# A minibinder against a helical patch of ribose 5-phosphate isomerase

The target was ribose 5-phosphate isomerase from Clostridiaceae, in a sequence that may represent a single domain. The site was a largely helical patch, where leucines and a phenylalanine lay among lysines, glutamates and an arginine.

Target sequence: MKRYFNDKEKVYSKIINMLCKYQGLSKKELLSILKDESCRYLFFLLVNKYECYDLDILKRDFPSVNKNNMKNNIKKAKEKLLLNKHIRDMYFEAEEVIDRAK

Starting minibinder, 94 residues: SVLDLLESIGAEVFDIYVERAGGVSPEEYPAEKKKAVKFYVRLFEAFLSITKTEKQALKLIEAMENDDDLESKTLGEVLANNEGFKKLIKTLPN

Co-folded model of the target and the binder:
Amino acid sequence: MKRYFNDKEKVYSKIINMLCKYQGLSKKELLSILKDESCRYLFFLLVNKYECYDLDILKRDFPSVNKNNMKNNIKKAKEKLLLNKHIRDMYFEAEEVIDRAK
Amino acid sequence: SVLDLLESIGAEVFDIYVERAGGVSPEEYPAEKKKAVKFYVRLFEAFLSITKTEKQALKLIEAMENDDDLESKTLGEVLANNEGFKKLIKTLPN
């Protein structure tokens, strides 16, 4: 039997660690730069894909997150996936890296 | 099935996009097409996940058709003209 909550936390940590390595940043530095649109869109696409966007987990790093702005951020990120080749290419590359580490 | 429809659309997108952009040899074509179709199907799934009404779907297709990026433009044009996809989005609320 899989432990649902441990799996979400584990995948979230993998996403954060991968983004830190991709950007050459510490976790603290990454959280401060998630105001950059490109990094923010990639982050939301990944947490949505791997279903690790539990509000309790996210609020530890992003205290102002709520259900409404999370939903809007994911919608906006998916629109960028359809309209922006750079975001599209980055997302599929990141997805391959995460899936390979399993 | 919906998956078969989306794969068919993805195959059409790849053929049209490569005709426009080039860069795929005949030897690589089958493997590149198979890879691209997998990615395009995931893009179509993302499309369907964010369009809750027929009006939203049509607006997004129009935005893709008018985009500067050739791949996005090709995706939008093929979606706009695919009879199966048009039928699919007509099942959405207005």
């Amino acid at each position: 039997m899989k432990r649902y909550f441990n799996d979400k936390e584990k995948v979230y940590s993998k996403i954060i660690n991968m983004l830190c390595k991709y950007q050459g940043l510490s976790k603290k530095e990454l959280l401060s730069i998630l105001k950059d649109e490109s990094c923010r869109y990639l982050f939301f696409l990944l947490v949505n894909k791997y279903e690790c966007y539990d509000l309790d987990i996210l609020k530890r790093d992003f205290p102002s997150v709520n259900k409404n702005n999370m939903k809007n951020n994911i919608k906006k990120a998916k629109e960028k996936l359809l309209l922006n080749k750079h975001i599209r290419d980055m997302y599929f590359e990141a997805e391959e890296v995460i899936d390979r580490a399993k | 099935s919906v998956l078969d429809l989306l794969e068919s659309i993805g195959a059409e997108v790849f053929d049209i996009y490569v005709e426009r952009a080039g860069g795929v040899s005949p030897e690589e074509y089958p493997a590149e097409k198979k890879k691209a179709v997998k990615f395009y199907v995931r893009l179509f799934e993302a499309f369907l996940s964010i369009t809750k009404t027929e009006k939203q779907a049509l607006k997004l297709i129009e935005a893709m058709e008018n985009d500067d990026d050739l791949e996005s433009k090709t995706l939008g044009e093929v979606l706009a003209n695919n009879e199966g996809f048009k039928k699919l989005i007509k099942t959405l609320p207005n």

The binder met this patch with helices 2, 3 and 4 and the loop leading into helix 4. Each candidate carried one mutation in the binder, made on the best design so far and compared with it. All structures and effects on binding were computed from a model's assessment of the interface, and none was measured.

## The leucine patch and its border

The first candidate, Asp67→Trp, replaced a loop residue that only grazed the target's Leu83. It was predicted to weaken binding. The tryptophan lay against Leu83 and hydrogen-bonded to its backbone, and the binder's Ser72 gained a hydrogen bond to that backbone too. These added contacts did not explain the result, and Asp67 stayed.

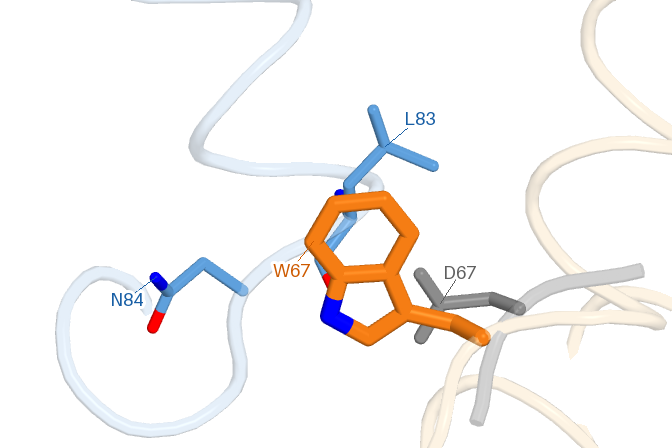
Asp67→Trp beside the target's Leu83 and Asn84, with the old side chain in gray, the new one in orange and target residues in blue. The close-ups each come from a single predicted structure, whose polar contacts are dashed; the text follows the consensus of the predictions, so the two can differ.

Leu43→Val changed a helix 2 residue nestled against the target's Leu81, Arg88 and Phe92. The predicted damage was severe, and the binder could no longer be placed reliably. Valine is shorter and branches next to the backbone, so it probably could not reach across this nonpolar surface. It also suits a helix less well than leucine does.

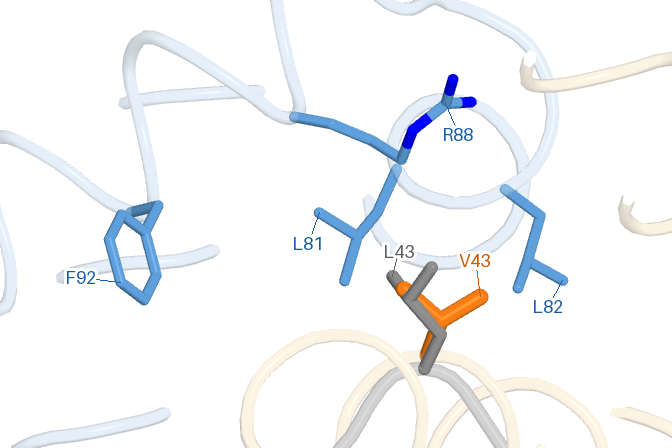
Leu43→Val with the target's Leu81, Leu82, Arg88 and Phe92.

On helix 4, Ser72→Glu exchanged a serine that hydrogen-bonded to the target's Arg88. Binding was predicted to weaken greatly, and no dependable complex emerged. An acid beside an arginine looks attractive on paper, but there may have been room here only for a short side chain.

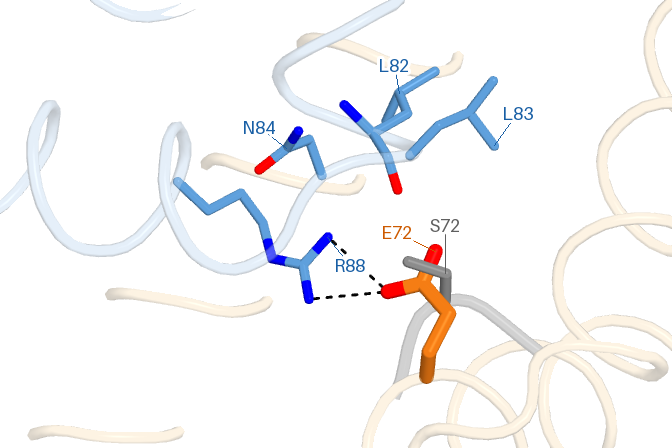
Ser72→Glu near the target's Leu82, Leu83, Asn84 and Arg88.

Met64→Gly removed a helix 3 side chain that rested on the target's Leu82 and Leu83. This was predicted to be highly damaging, and the binder's position became uncertain. Glycine presumably left the leucines uncovered, and its flexibility may also have loosened the helix.

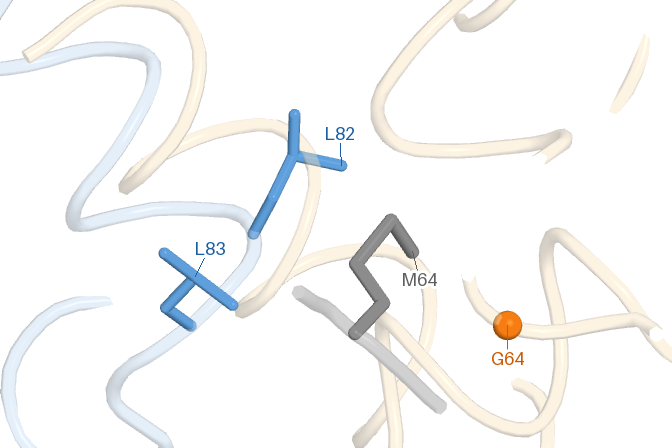
Met64→Gly, laid onto the earlier design's pose, with the target's Leu82 and Leu83.

## The charged rim

Arg42→His altered a helix 2 residue in mixed surroundings: it leaned on the target's Phe92 and formed a salt bridge with Glu95, but lay close to the like charge of Lys49. The mutation was predicted to be tolerated, with no clear gain, so it was not kept. Histidine merely brushed Lys49. Relief from repulsion may have roughly offset the lost bridge and packing.

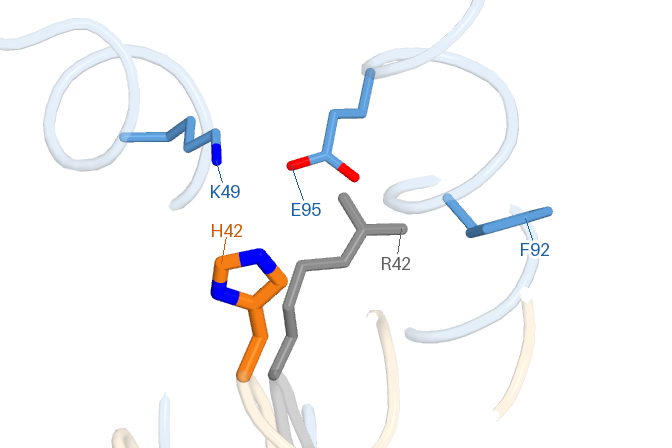
Arg42→His among the target's Lys49, Phe92 and Glu95.

The next candidate carried Glu71→Tyr, at a helix 4 position that formed salt bridges with the target's Lys85 and Arg88. It was predicted to weaken binding sharply, leaving no trustworthy arrangement to inspect. The likely cause was the loss of negative charge, since a neutral, bulky ring cannot pair with these basic side chains as a carboxylate does.

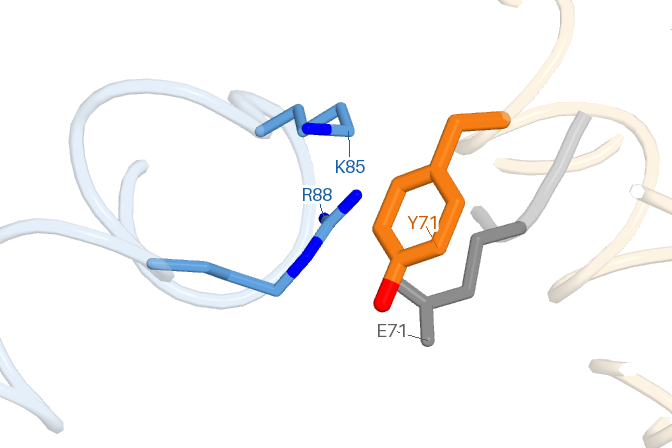
Glu71→Tyr with the target's Lys85 and Arg88.

Ile50→His replaced a helix 2 residue that lay against the target's Lys75, Lys78 and Glu79. Histidine was predicted to be very damaging, and its contacts could not be assigned with confidence. Lysine and glutamate have hydrocarbon stems beneath their charged tips, and isoleucine probably fitted those stems better than a flat, polar ring could.

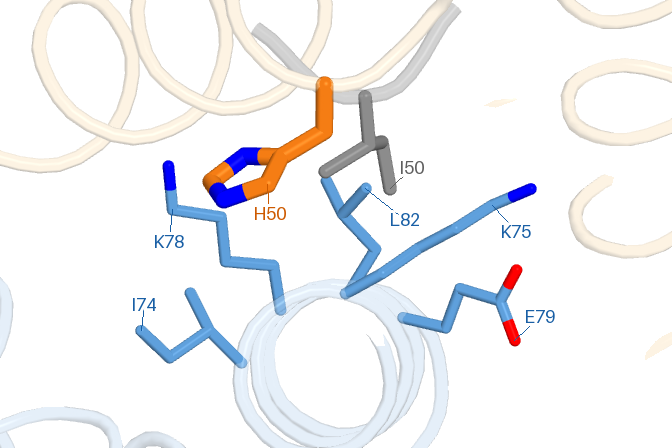
Ile50→His, superimposed on the earlier design's pose, with the target's Ile74, Lys75, Lys78, Glu79 and Leu82.

Ile50→Asp put an acid in place of the same isoleucine, facing the same lysines and glutamate. Again binding was predicted to weaken greatly, without a reliable placement. Any attraction to the lysines was apparently outweighed by lost packing or by repulsion from the target's Glu79. Together, these candidates suggested a nonpolar seat despite the charged surroundings.

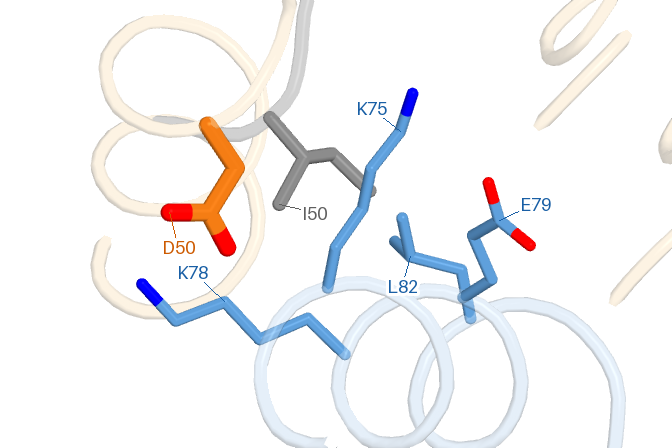
Ile50→Asp, laid onto the earlier design's pose, with the target's Lys75, Lys78, Glu79 and Leu82.

## Helix 4 at the edge of the site

Leu75→Met changed a binder residue that had no consistent contact with the target. It was predicted to strengthen binding, and this candidate became the best design so far. Methionine just reached the target's Leu82 and Arg88. Its flexible, unbranched chain may have filled a gap at the margin, although such light contacts offer only a partial explanation.

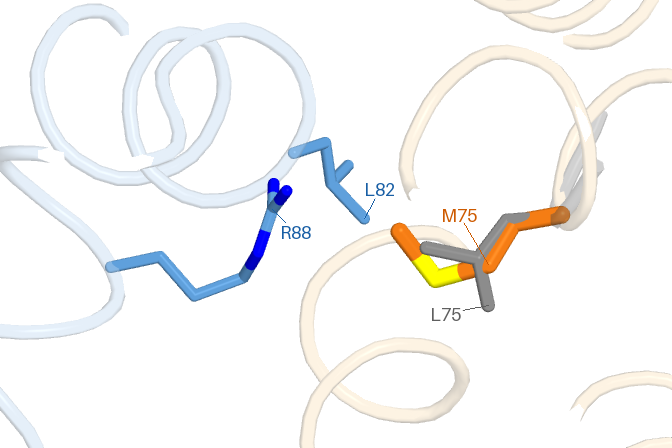
Leu75→Met beside the target's Leu82 and Arg88.

Met75→Asp then swapped that methionine, with its light touch on the target's Leu82 and Arg88, for a short acid. The mutation was predicted to be severely damaging, and the model could not settle on a complex. Even with the arginine nearby, a charge was probably costly in a spot suited to nonpolar packing. Met75 was retained.

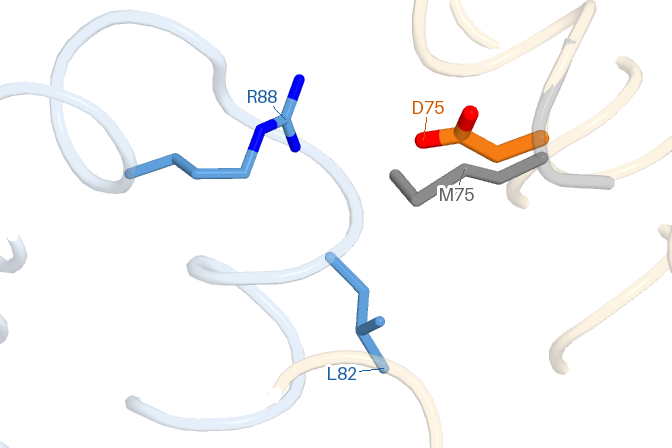
Met75→Asp, overlaid on the earlier design's pose, with the target's Leu82 and Arg88.

## Helix 2 along the target's Phe92 and Lys78

Phe39→Gln replaced an aromatic residue that, in the best design so far, lay against the target's Arg88 and Phe92. Glutamine was predicted to be advantageous and was carried forward with Met75. It kept the contact with Phe92, while the binder's Arg42 gained a hydrogen bond to the target's Tyr91. A slimmer side chain may have let this stretch of helix settle more comfortably.

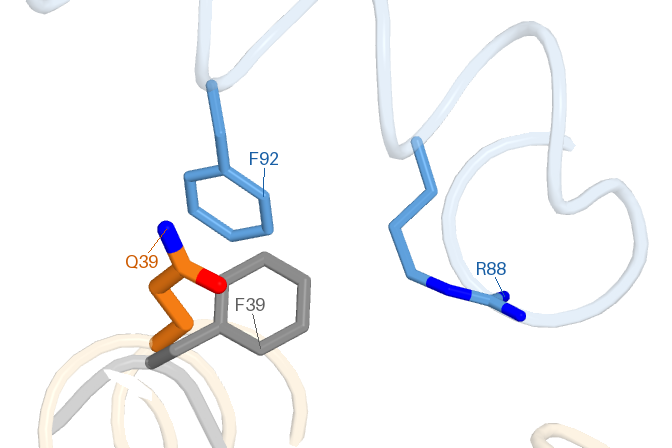
Phe39→Gln with the target's Arg88 and Phe92.

Arg42→Ser returned to the arginine, which now bonded to the target's Tyr91 and paired with Glu95 while still sitting near Lys49. This was predicted to strengthen binding, and Ser42 joined the best design so far. Serine gave up those polar interactions and tucked against the target's Phe92. Like histidine, it presumably eased the repulsion, but it also packed where histidine had not. That comparison was imperfect, because the binder had changed elsewhere in between.

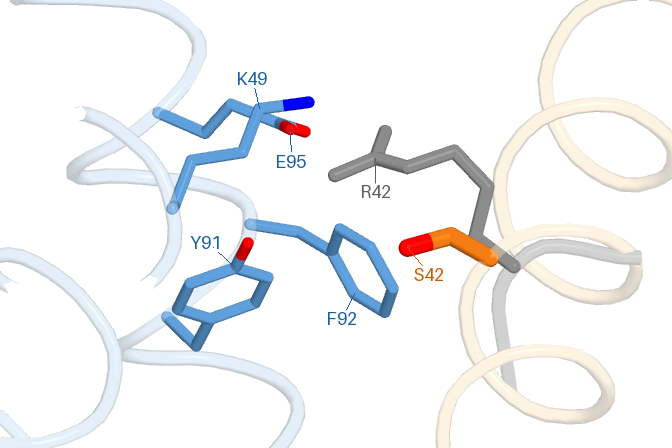
Arg42→Ser among the target's Lys49, Tyr91, Phe92 and Glu95.

One helical turn along, Ala46→Gln lengthened a side chain that sat against the target's Lys78. Binding was predicted to weaken, so alanine stayed. Glutamine skimmed the target's Leu45, Lys78, Leu81 and Tyr91 without engaging any firmly, which suggested that a snug fit had been traded for a loose one.

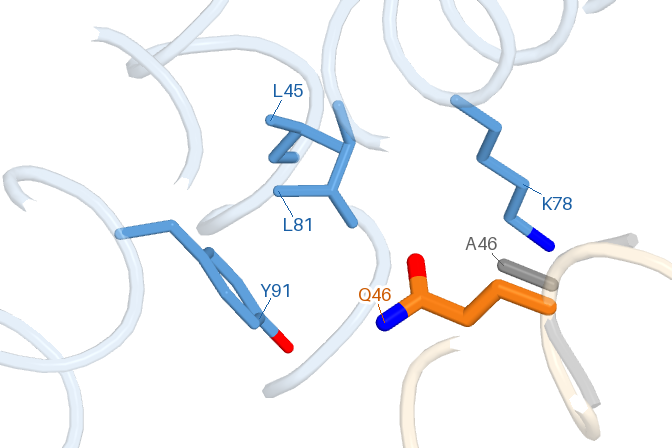
Ala46→Gln with the target's Leu45, Lys78, Leu81 and Tyr91.

## Around the target's Arg88

Asp69→Gln neutralized a loop residue that rested on the target's Lys85 and formed a salt bridge with Arg88. The prediction was for much weaker binding. Glutamine held no lasting contact with the target, the binder shifted, and its Asp67 came away from the target's Leu83. The aspartate's charge probably helped anchor the whole loop.

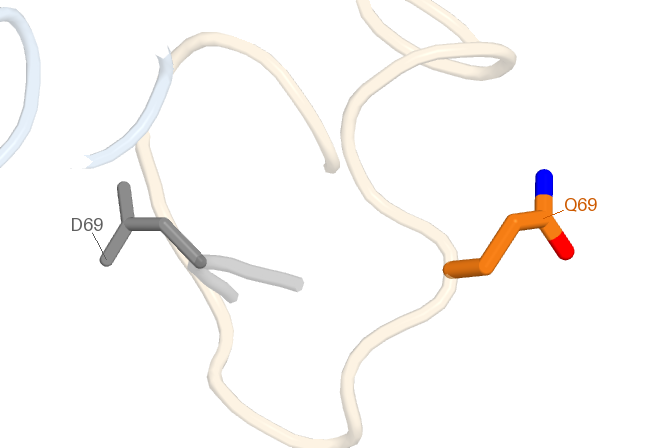
Asp69→Gln, with the old binder laid onto the new pose and no target residue close enough to draw.

Met75→Ile placed a branched hydrophobic residue where methionine grazed the target's Leu82 and Arg88. It was predicted to be strongly damaging. Isoleucine kept no regular contact with the target, and the binder's Glu71 now lay near the like charge of the target's Asp89. With leucine also ranking below methionine, reach and flexibility seemed to matter here as well as nonpolar character.

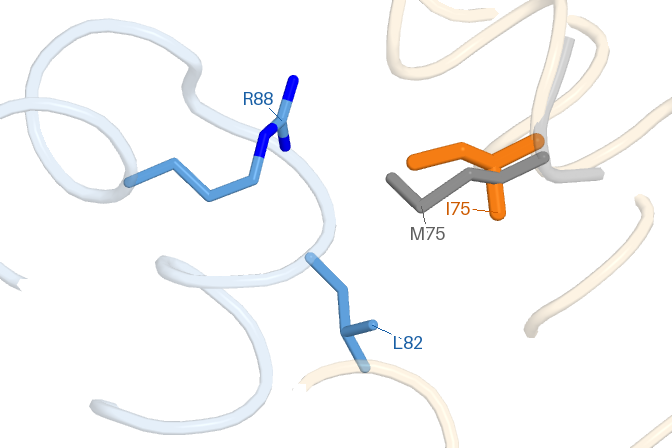
Met75→Ile near the target's Leu82 and Arg88.

Ser72→Trp replaced a serine that by now hydrogen-bonded to the target's Arg88 and to the backbone of Leu82. This candidate was predicted to weaken binding greatly. Tryptophan kept the backbone bond and pressed against both residues, and the binder's Leu43 and Ile50 gained contact with Leu82. However, the binder's Met64 lifted off the target's Leu82 and Leu83, and Ile50 left the target's Lys75. The large ring probably wedged the surrounding packing apart, consistent with the lack of room inferred from glutamate.

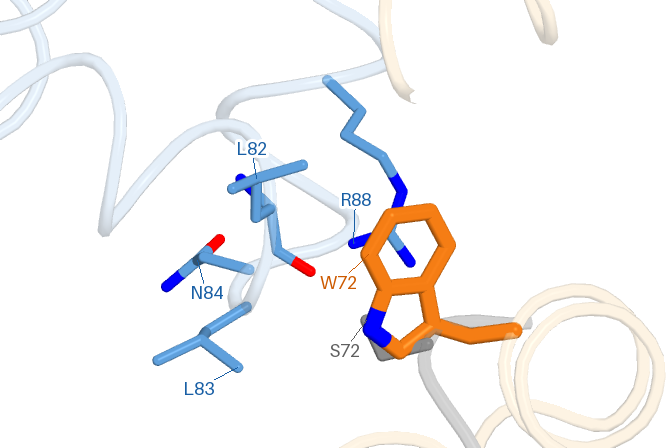
Ser72→Trp with the target's Leu82, Leu83, Asn84 and Arg88.

## Helix 1

Arg20→Lys exchanged one basic residue for another at a position with no persistent target contact. It was predicted to be tolerated, leaving binding about the same, and was not adopted. Lysine likewise stayed clear of the target, so the interface probably felt little difference.

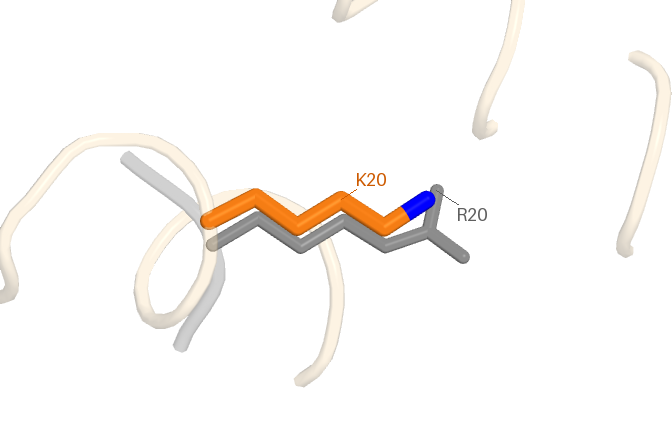
Arg20→Lys, with no target residue near enough to be shown.

## The whole interface

The best design overall carried Phe39→Gln + Arg42→Ser + Leu75→Met and was predicted to bind far more strongly than the start, with a confidently modelled interface.

Final sequence: SVLDLLESIGAEVFDIYVERAGGVSPEEYPAEKKKAVKQYVSLFEAFLSITKTEKQALKLIEAMENDDDLESKTMGEVLANNEGFKKLIKTLPN

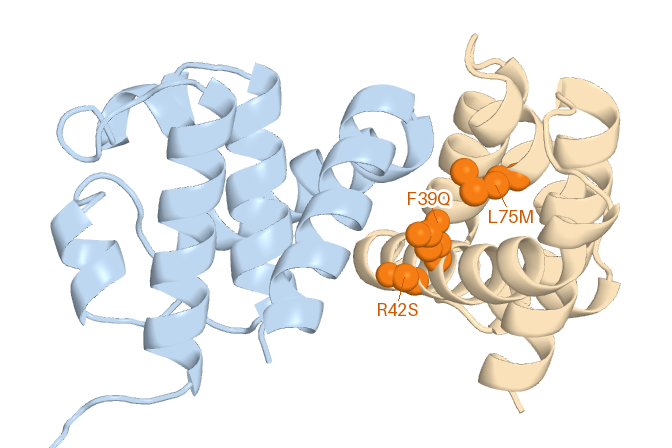
The final complex, with the target in pale blue, the binder in pale orange and side chains that differ from the start as orange spheres.

The predictions favored a well-filled nonpolar center: the binder's Leu43 against the target's Leu81, Arg88 and Phe92, Met64 over its Leu82 and Leu83, and Ile50 along its Lys75, Lys78 and Glu79. The binder's Phe47 covered Leu82 and its Ser49 hydrogen-bonded to Lys78, though neither was varied. Beside this center, they favored acids at binder positions 69 and 71 to meet the target's Lys85 and Arg88, with a small hydrogen-bonding serine at 72. At the binder's margins, they preferred glutamine at 39, serine at 42, alanine at 46 and flexible methionine at 75.

By the same predictions, a binder should avoid shortened side chains at 43 and 64, polar ones at 50, neutral ones at 69 and 71, added bulk at 46, 67 and 72, and an acid or a branched chain at 75.